The target is the viral A-type inclusion protein from Flavobacteriaceae.

Target sequence: MKNKNMKPQVLLSVFIICFIFSCKEHQPKEAQEFNKKMEQTIAIHDQVMPKMSDINQLLNQLENQIDSTNRAQIESAMQKLQDSHESMMKWMKSFGDEFSKTEINQGIQTKNVDSLQLRLKALEKYNIEAKNLKKHISEAIENANALIEKES

Starting minibinder sequence: MKEELLKEADKEFQEFQEKYKEFRKKVKELKKAGAPDAEELEEMIDDLRFFLFKMDYVIQKRLIKR

Backbone model:
């Protein structure tokens, strides 16, 4: 039983594991939750940006298809596209005004729990709105594409 | 004609952002690995991310002008 001594590599491994755990104690749980939610929200924004660019091309295609028989349908689809684009533009401006460069890129810096909870609640609202906007934009695009395909 | 140039710029910007995302990911990996100067590089690339977000807004505002 005396040969059950720690080998140098076992001791080194334990030391490395302890060192890694020490590095992870820098962020409060609430700050980690904020940072995760921020990345999710920005990811939704990034997913929507190509769709926003598609809207301009769809508006041009729909406008070129207007005639005396389809005007009401085409204009309704164009209005849905324009409204969804405008709503996302308002969200982007509001989001950029609400959150600092540091909060967006580095994470939340305060360690005050009450402040963290207020910022997290605000971020959750923007996250929910971004999800809803992505859905509405996608629906407006699908509606426009369906009309364009009928003319094909 | 200005509309055509703006469409081209938007396309180029979206492609640039995809390459930027890959680079940002590498910078984060370098920081996690403890590479020298990774913290300074991360700060600079995060500043750029913030400006790219604002540029998205400016470009999209100009694309839909009806």

Every structure and outcome here is computed, and none has been measured.

## Trial 1

Do the binder mutations Lys21→Asn and Phe53→Glu improve complementarity with the target?

Prediction: No, binding worsens. In the starting design, our incumbent, Lys21 forms a salt bridge with target Asp46, and Phe53 rests against target His45 and Phe95. The variant cannot be placed reliably. Losing the charge pair or putting a carboxylate in an aromatic patch could each be responsible.

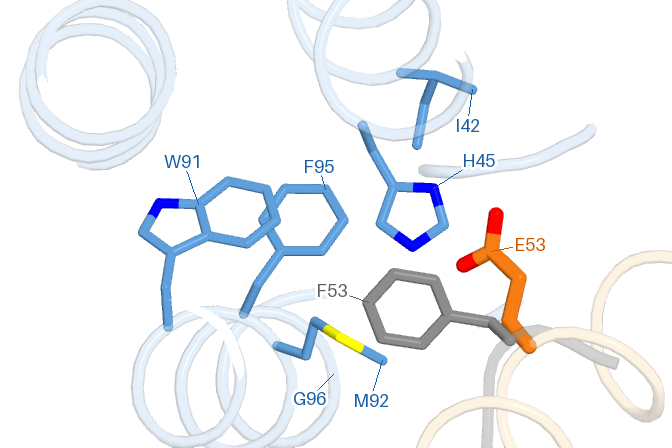
Phe53→Glu, with the old side chain gray, the new one orange, and target residues including His45 and Phe95 blue. These views use one predicted model apiece and draw its polar contacts as dashes; only those that persist from model to model count as bonds in the text.

## Trial 2

How is binding affected by Asp46→Glu, Arg49→Glu, Phe53→Met and Leu63→Phe?

Prediction: Negatively. The binder's own Asp46 hydrogen-bonds to target Asn105 and Gln106, Arg49 pairs with target Glu39, and Leu63 grazes target Ser53 and Asn56. Reversing the charge at 49 plausibly turns attraction into repulsion, but with no dependable model of this complex, Phe53 and the others remain suspects.

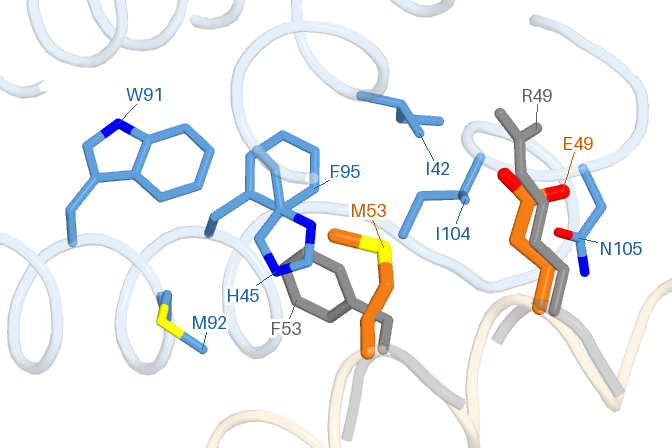
Phe53→Met and Arg49→Glu near target Ile42, His45, Phe95 and Asn105.

## Trial 3

Does a variant with Phe50→Glu, Gln60→Asn, Ile64→Met and Arg66→Lys retain, exceed or fall short of the incumbent's binding?

Prediction: It falls short. Phe50 lies against target Lys101 and Ile104, Gln60 hydrogen-bonds to target Ser53 and His85, and both Ile64 and Arg66 touch target Leu59. The variant's placement is uncertain. Trading Phe50's nonpolar surface for a charge is one possible cause.

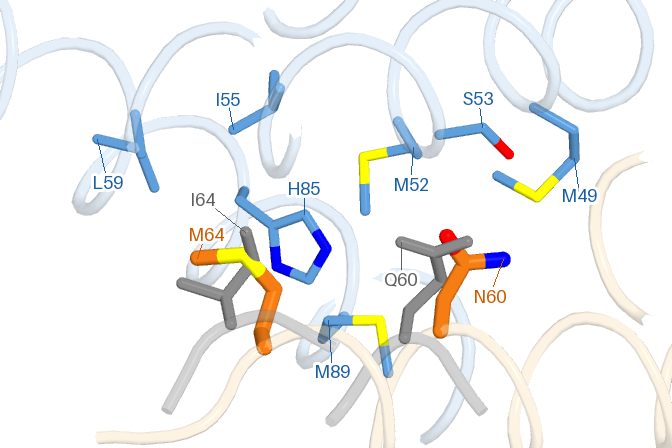
Ile64→Met and Gln60→Asn near target Met52, Ile55, Leu59 and His85.

## Trial 4

How does the binder with Gln60→Gly and Arg66→Gln compare with the incumbent?

Prediction: It probably matches it. Gly60 gives up contact with target Met52, Ser53 and Met89 but bonds to target His85 through its backbone. Gln66 loses arginine's links to target Leu59, Asn60 and Glu63. Binder Leu63 now reaches target Met52, perhaps compensating. The incumbent stays.

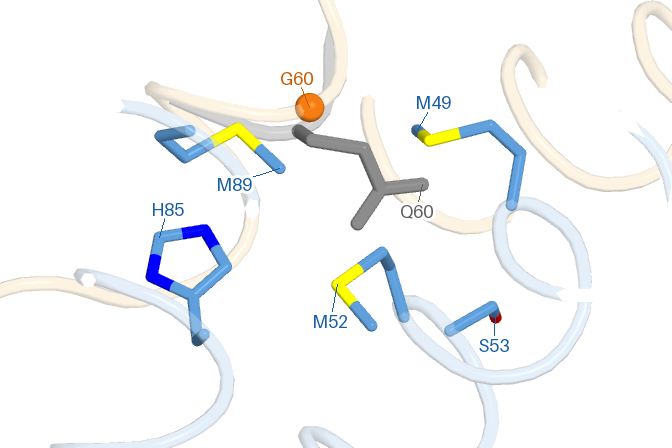
Gln60→Gly near target Met52, Ser53, His85 and Met89.

## Trial 5

Does Gln17→Lys improve complementarity at the interface?

Prediction: Yes, binding improves greatly. Gln17, on the first helix, has no lasting contact, whereas lysine forms a salt bridge with target Asp46. Binder Lys21 lets go of that aspartate, while binder Glu3 and Asp47 gain hydrogen bonds elsewhere. Position 17 seems well placed to present a positive charge, though these shifts may contribute. This variant becomes the incumbent.

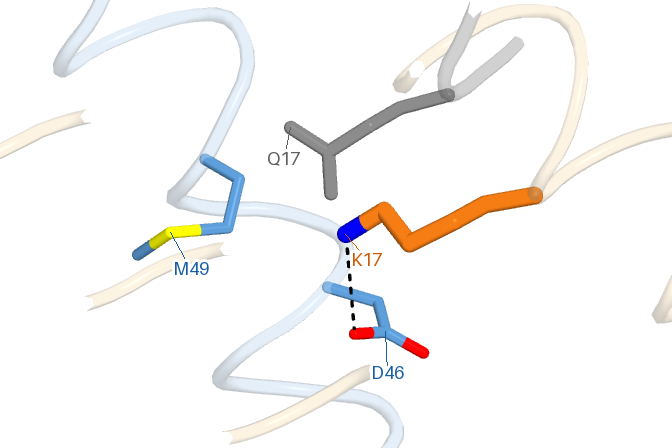
Gln17→Lys near target Asp46 and Met49.

## Trial 6

What do Phe50→Met and Lys61→Glu do to binding?

Prediction: They strengthen it. Flexible, nonpolar Met50 keeps the contacts with target Lys101 and Ile104, though a backbone bond to target Asn105 goes. Position 61 only brushes target Met89, before and after. Binder Lys21 recovers its salt bridge, and binder Arg24 moves from target Glu39 to Asn105. The contacts don't single out a cause, and both mutations are carried forward.

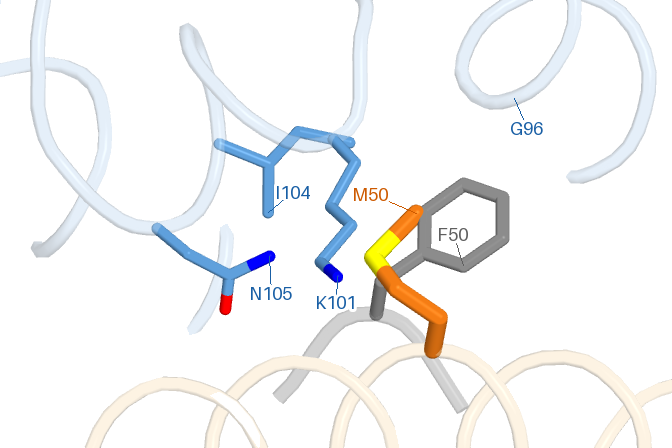
Phe50→Met near target Lys101, Ile104 and Asn105.

## Trial 7

Does the Asp56→Tyr variant retain, exceed or fall short of the incumbent's binding?

Prediction: It falls far short. Asp56 sits against target His45 and Met49, close to the like charge of target Asp46. Tyrosine removes that charge, bonds to the Met49 backbone and reaches target Met52 and Met92. Yet it leaves His45, and binder Phe53 loses target Ile42. The ring may disturb its neighbours' fit, or aspartate may suit the histidine particularly well.

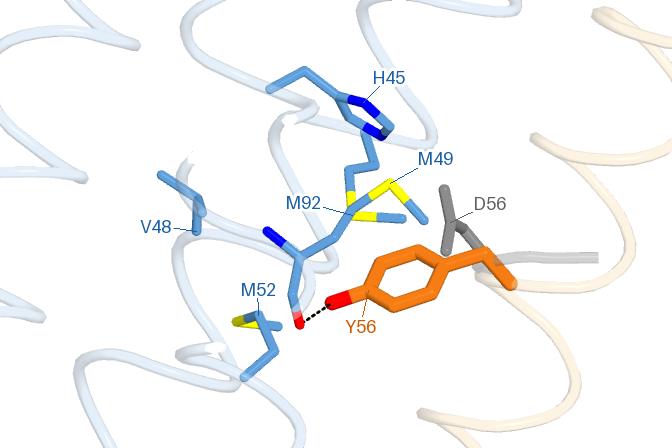
Asp56→Tyr near target His45, Met49, Met52 and Met92.

## Trial 8

How does the binder fare against the incumbent with Asp46→Asn and Glu61→Arg?

Prediction: It probably underperforms. Binder Asn46 still touches target Asn105 but drops the hydrogen bond to target Gln106, and binder Arg24 loses its bonds to Asn105. Arg61, like glutamate, hardly meets target Met89. Both mutations remove a negative charge, so either the weakened polar network or the charge shift could matter.

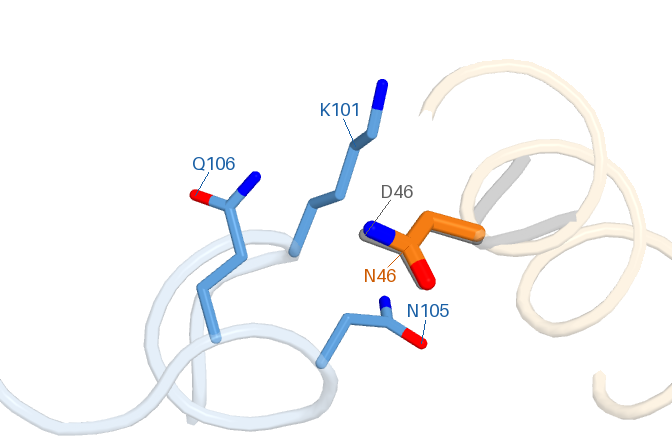
Binder Asp46→Asn near target Lys101, Asn105 and Gln106.

## Trial 9

Do Phe53→Val and Gln60→Arg make for a better fit?

Prediction: No, binding is much worse, and no trustworthy arrangement emerges. Valine probably cannot span target Ile42 and His45 as Phe53 does. Arginine brings a long, charged side chain to where Gln60 meets target Met52, His85 and Met89. Either could spoil the fit.

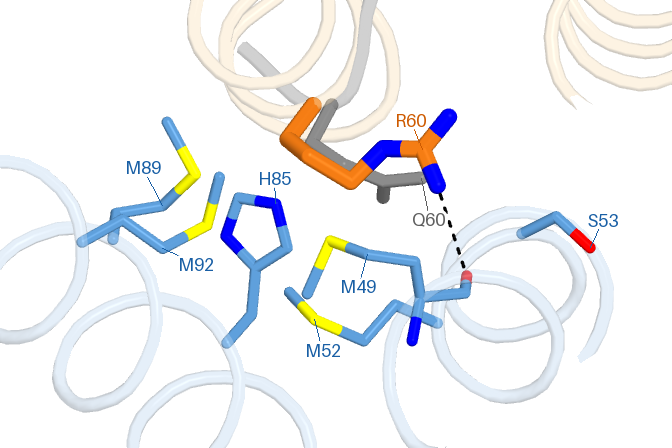
Gln60→Arg near target Met52, Ser53, His85 and Met89.

## Trial 10

How is binding affected by Glu3→Asn, Phe23→Leu, Gln60→Gly and Ile64→Leu?

Prediction: Positively. Asn3 gives up a hydrogen bond to target Asn60, position 23 stays clear of the target, and Gly60 again bonds to target His85 through its backbone. Leu64 leaves target Ile55, Asn56 and Leu59 to lie against His85 and Glu86. Binder Gln14 gains target Met49 and Pro50, and Glu61 settles against target Met89. The helices may be seating better, but no mutation can be credited alone. All four join the incumbent.

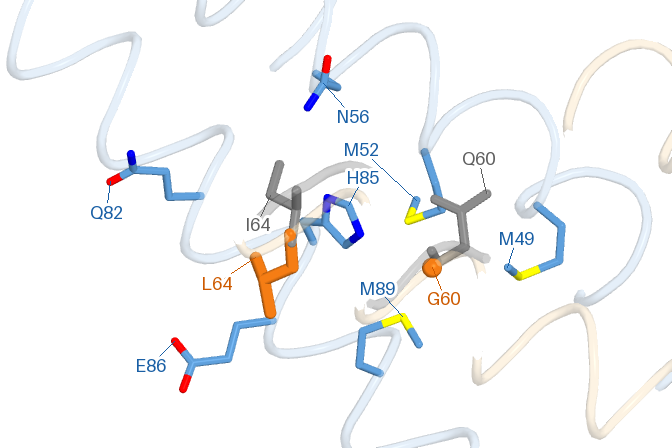
Ile64→Leu and Gln60→Gly near target Met52, His85, Glu86 and Met89.

## Trial 11

With Asp47→Asn and Arg66→His, does the binder retain, exceed or fall short of the incumbent's binding?

Prediction: It retains it. Asn47 turns a salt bridge with target Lys101 into a hydrogen bond. His66 exchanges arginine's contacts, including the bridge to target Glu63, for a backbone bond to target Asn56. Such peripheral charge pairs may add little when water competes for them. The incumbent stands.

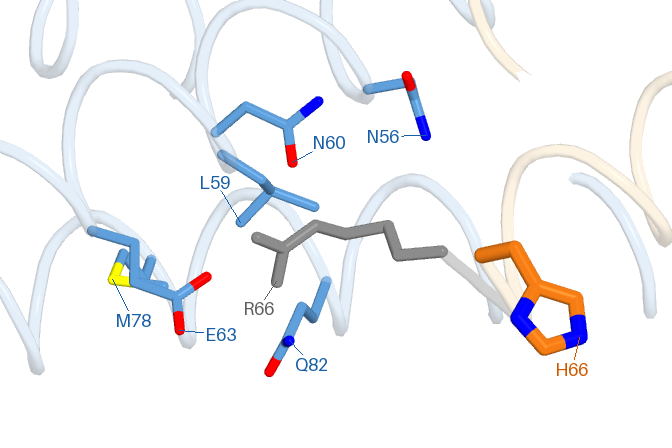
Arg66→His near target Asn56, Leu59, Asn60 and Glu63.

## Trial 12

How does a variant carrying Asn3→Thr and Asp10→Asn compare with the incumbent?

Prediction: It probably binds about as well. Thr3, like asparagine, only skims target Asn56. Asn10 preserves the hydrogen bond to target Ser53 and adds one to the target's Met49 backbone. That bond may simply replace one with water. Neither mutation is kept.

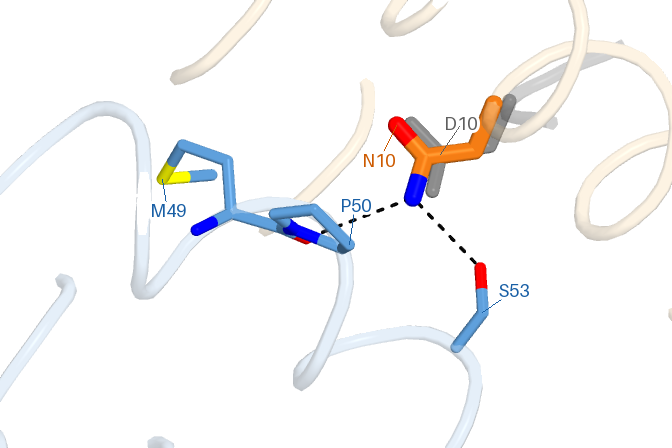
Asp10→Asn near target Met49, Pro50 and Ser53.

## Trial 13

Do Asp56→Leu and Tyr57→His improve complementarity?

Prediction: No, binding worsens sharply, and the binder's position becomes uncertain. Leucine removes the carboxylate beside target His45. Tyr57 lies across target Met89, Met92 and Lys93, a surface that the smaller, more polar histidine probably covers less well. The two effects cannot be separated.

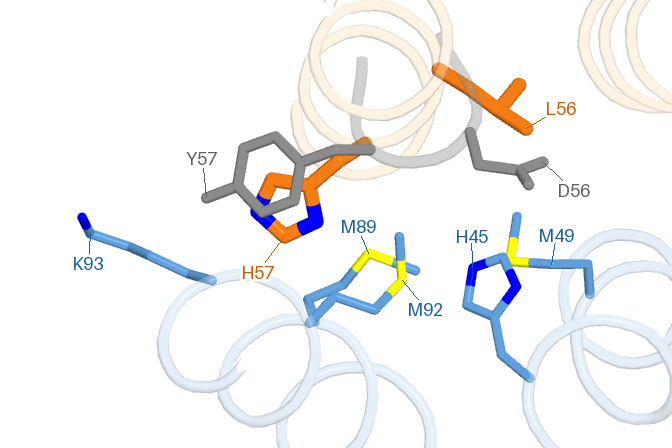
Tyr57→His and Asp56→Leu near target His45, Met49, Met89, Met92 and Lys93.

## Trial 14

How does binding respond to Tyr20→Gln and Glu61→Lys?

Prediction: Negatively. Neither residue at 20 engages the target, and Lys61 touches target Met89 as glutamate does. Nearby, binder Leu63 loses target Asn56, and Leu64 shifts from target Glu86 to Leu59. Together with Trials 6 and 8, this suggests that 61 prefers a negative charge, although it never changes alone.

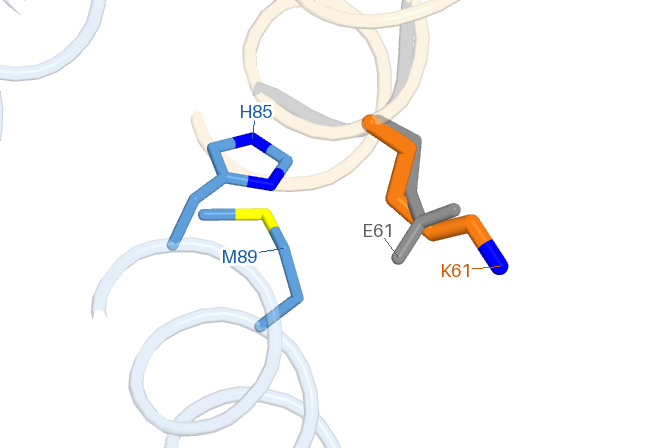
Glu61→Lys near target His85 and Met89.

## Trial 15

Does the variant with Asp56→Ala and Leu63→Ala retain, exceed or fall short of the incumbent's binding?

Prediction: It falls short by a wide margin. Ala56 keeps target Met49 but loses His45. Ala63 keeps a backbone bond to target Asn56 but loses leucine's packing against target Met52, Ser53 and Asn56. Binder Lys21 also releases target Asp46. The short side chains probably leave gaps. With both alanine and tyrosine at 56 faring poorly, bulk alone seems an incomplete explanation for Trial 7.

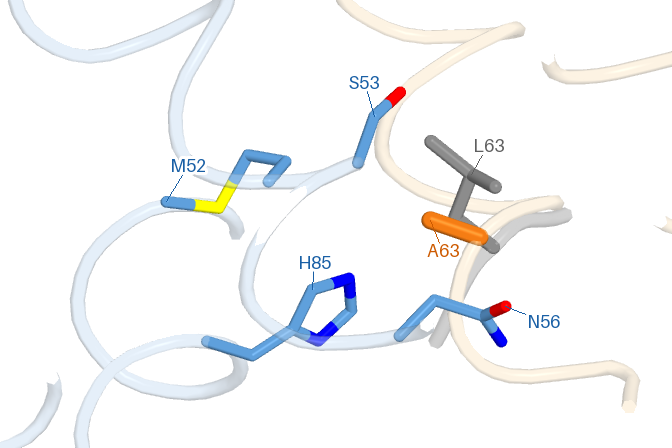
Leu63→Ala near target Met52, Ser53 and Asn56.

## Trial 16

Where do Gln14→Leu, Met50→Tyr, Phe53→Trp and Asp56→Gly leave the binder relative to the incumbent?

Prediction: Probably far behind, with no reliable model of the complex. Gln14 covers target Met49 and Pro50, and the other three line the second helix's contact face. Larger rings at 50 and 53 could crowd target Ile104 and His45, while Gly56 removes the aspartate and may loosen the helix.

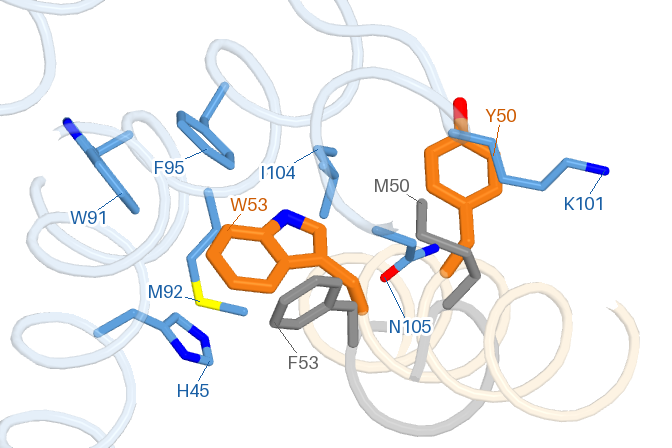
Phe53→Trp and Met50→Tyr near target His45, Phe95, Lys101 and Ile104.

## Trial 17

Do the binder mutations Asp46→Glu, Arg49→Lys, Phe53→Ile and Tyr57→Phe improve the fit?

Prediction: No, binding is far worse, and the variant has no well-defined placement. Charge and nonpolar character are conserved, but geometry is not. Glu46 lengthens the side chain that bonds to target Gln106. Lys49 may not bridge target Glu39 and the Ile104 backbone as arginine does. Ile53 lacks a ring, and Phe57 a hydroxyl. Any of these could matter.

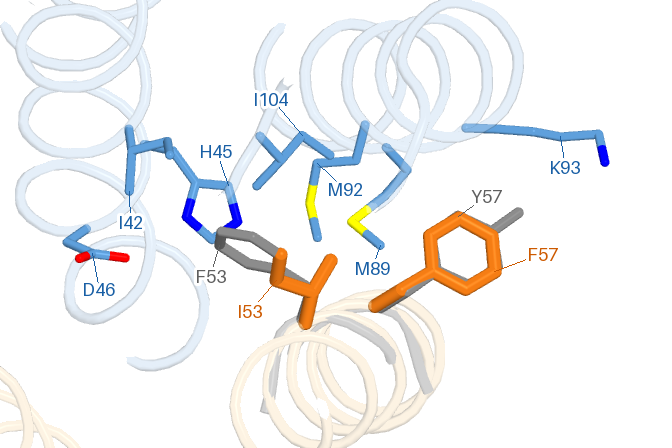
Tyr57→Phe and Phe53→Ile, with the variant laid onto the earlier design's pose, near target Ile42, His45, Met89 and Met92.

## Trial 18

How is binding affected by Glu43→His?

Prediction: It isn't, really. Glu43 forms a salt bridge with target Lys101, and histidine makes no persistent contact. Binder Asp47 also pairs with that lysine, which may make Glu43 dispensable. The incumbent remains.

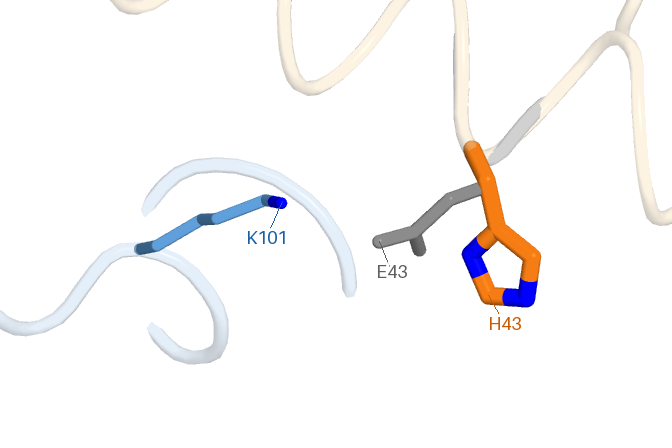
Glu43→His near target Lys101.

## What the predictions favor

The best design is the Trial 10 variant, predicted to bind far better than the start, with a confidently modelled interface. It carries Glu3→Asn, Gln17→Lys, Phe23→Leu, Phe50→Met, Gln60→Gly, Lys61→Glu and Ile64→Leu.

Final sequence: MKNELLKEADKEFQEFKEKYKELRKKVKELKKAGAPDAEELEEMIDDLRMFLFKMDYVIGERLLKR

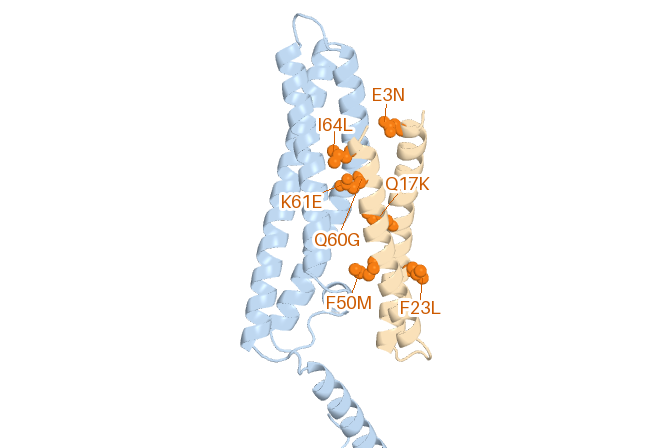
The final complex, with the target pale blue, the binder pale orange and side chains that differ from the start as orange spheres.

On the binder's first helix, the predictions favor a positive charge facing target Asp46. Lysine at 17 gives the only gain traced to a single mutation, and Lys21 shares that partner.

Along the second helix, they favor Met50 against target Lys101 and Ile104, Phe53 against target Ile42 and His45, Tyr57 across target Met89 and Met92, and leucines at 63 and 64 beside target Met52 and His85 respectively. The preferred polar residues are Asp46 toward target Gln106, Arg49 toward target Glu39, and Glu61, while glycine suffices at 60. These preferences rest on combined mutations and are less certain.

The predictions argue against replacing Asp56, despite the like charge nearby: tyrosine alone is very costly, and every other variant there also fares much worse. Replacing Phe53 or Tyr57, or putting a positive charge at 61, likewise accompanies weaker predicted binding. Positions 3, 10, 43, 47 and 66 tolerate polar alternatives, and the salt bridges at the last three appear to matter much less than the fit at the centre.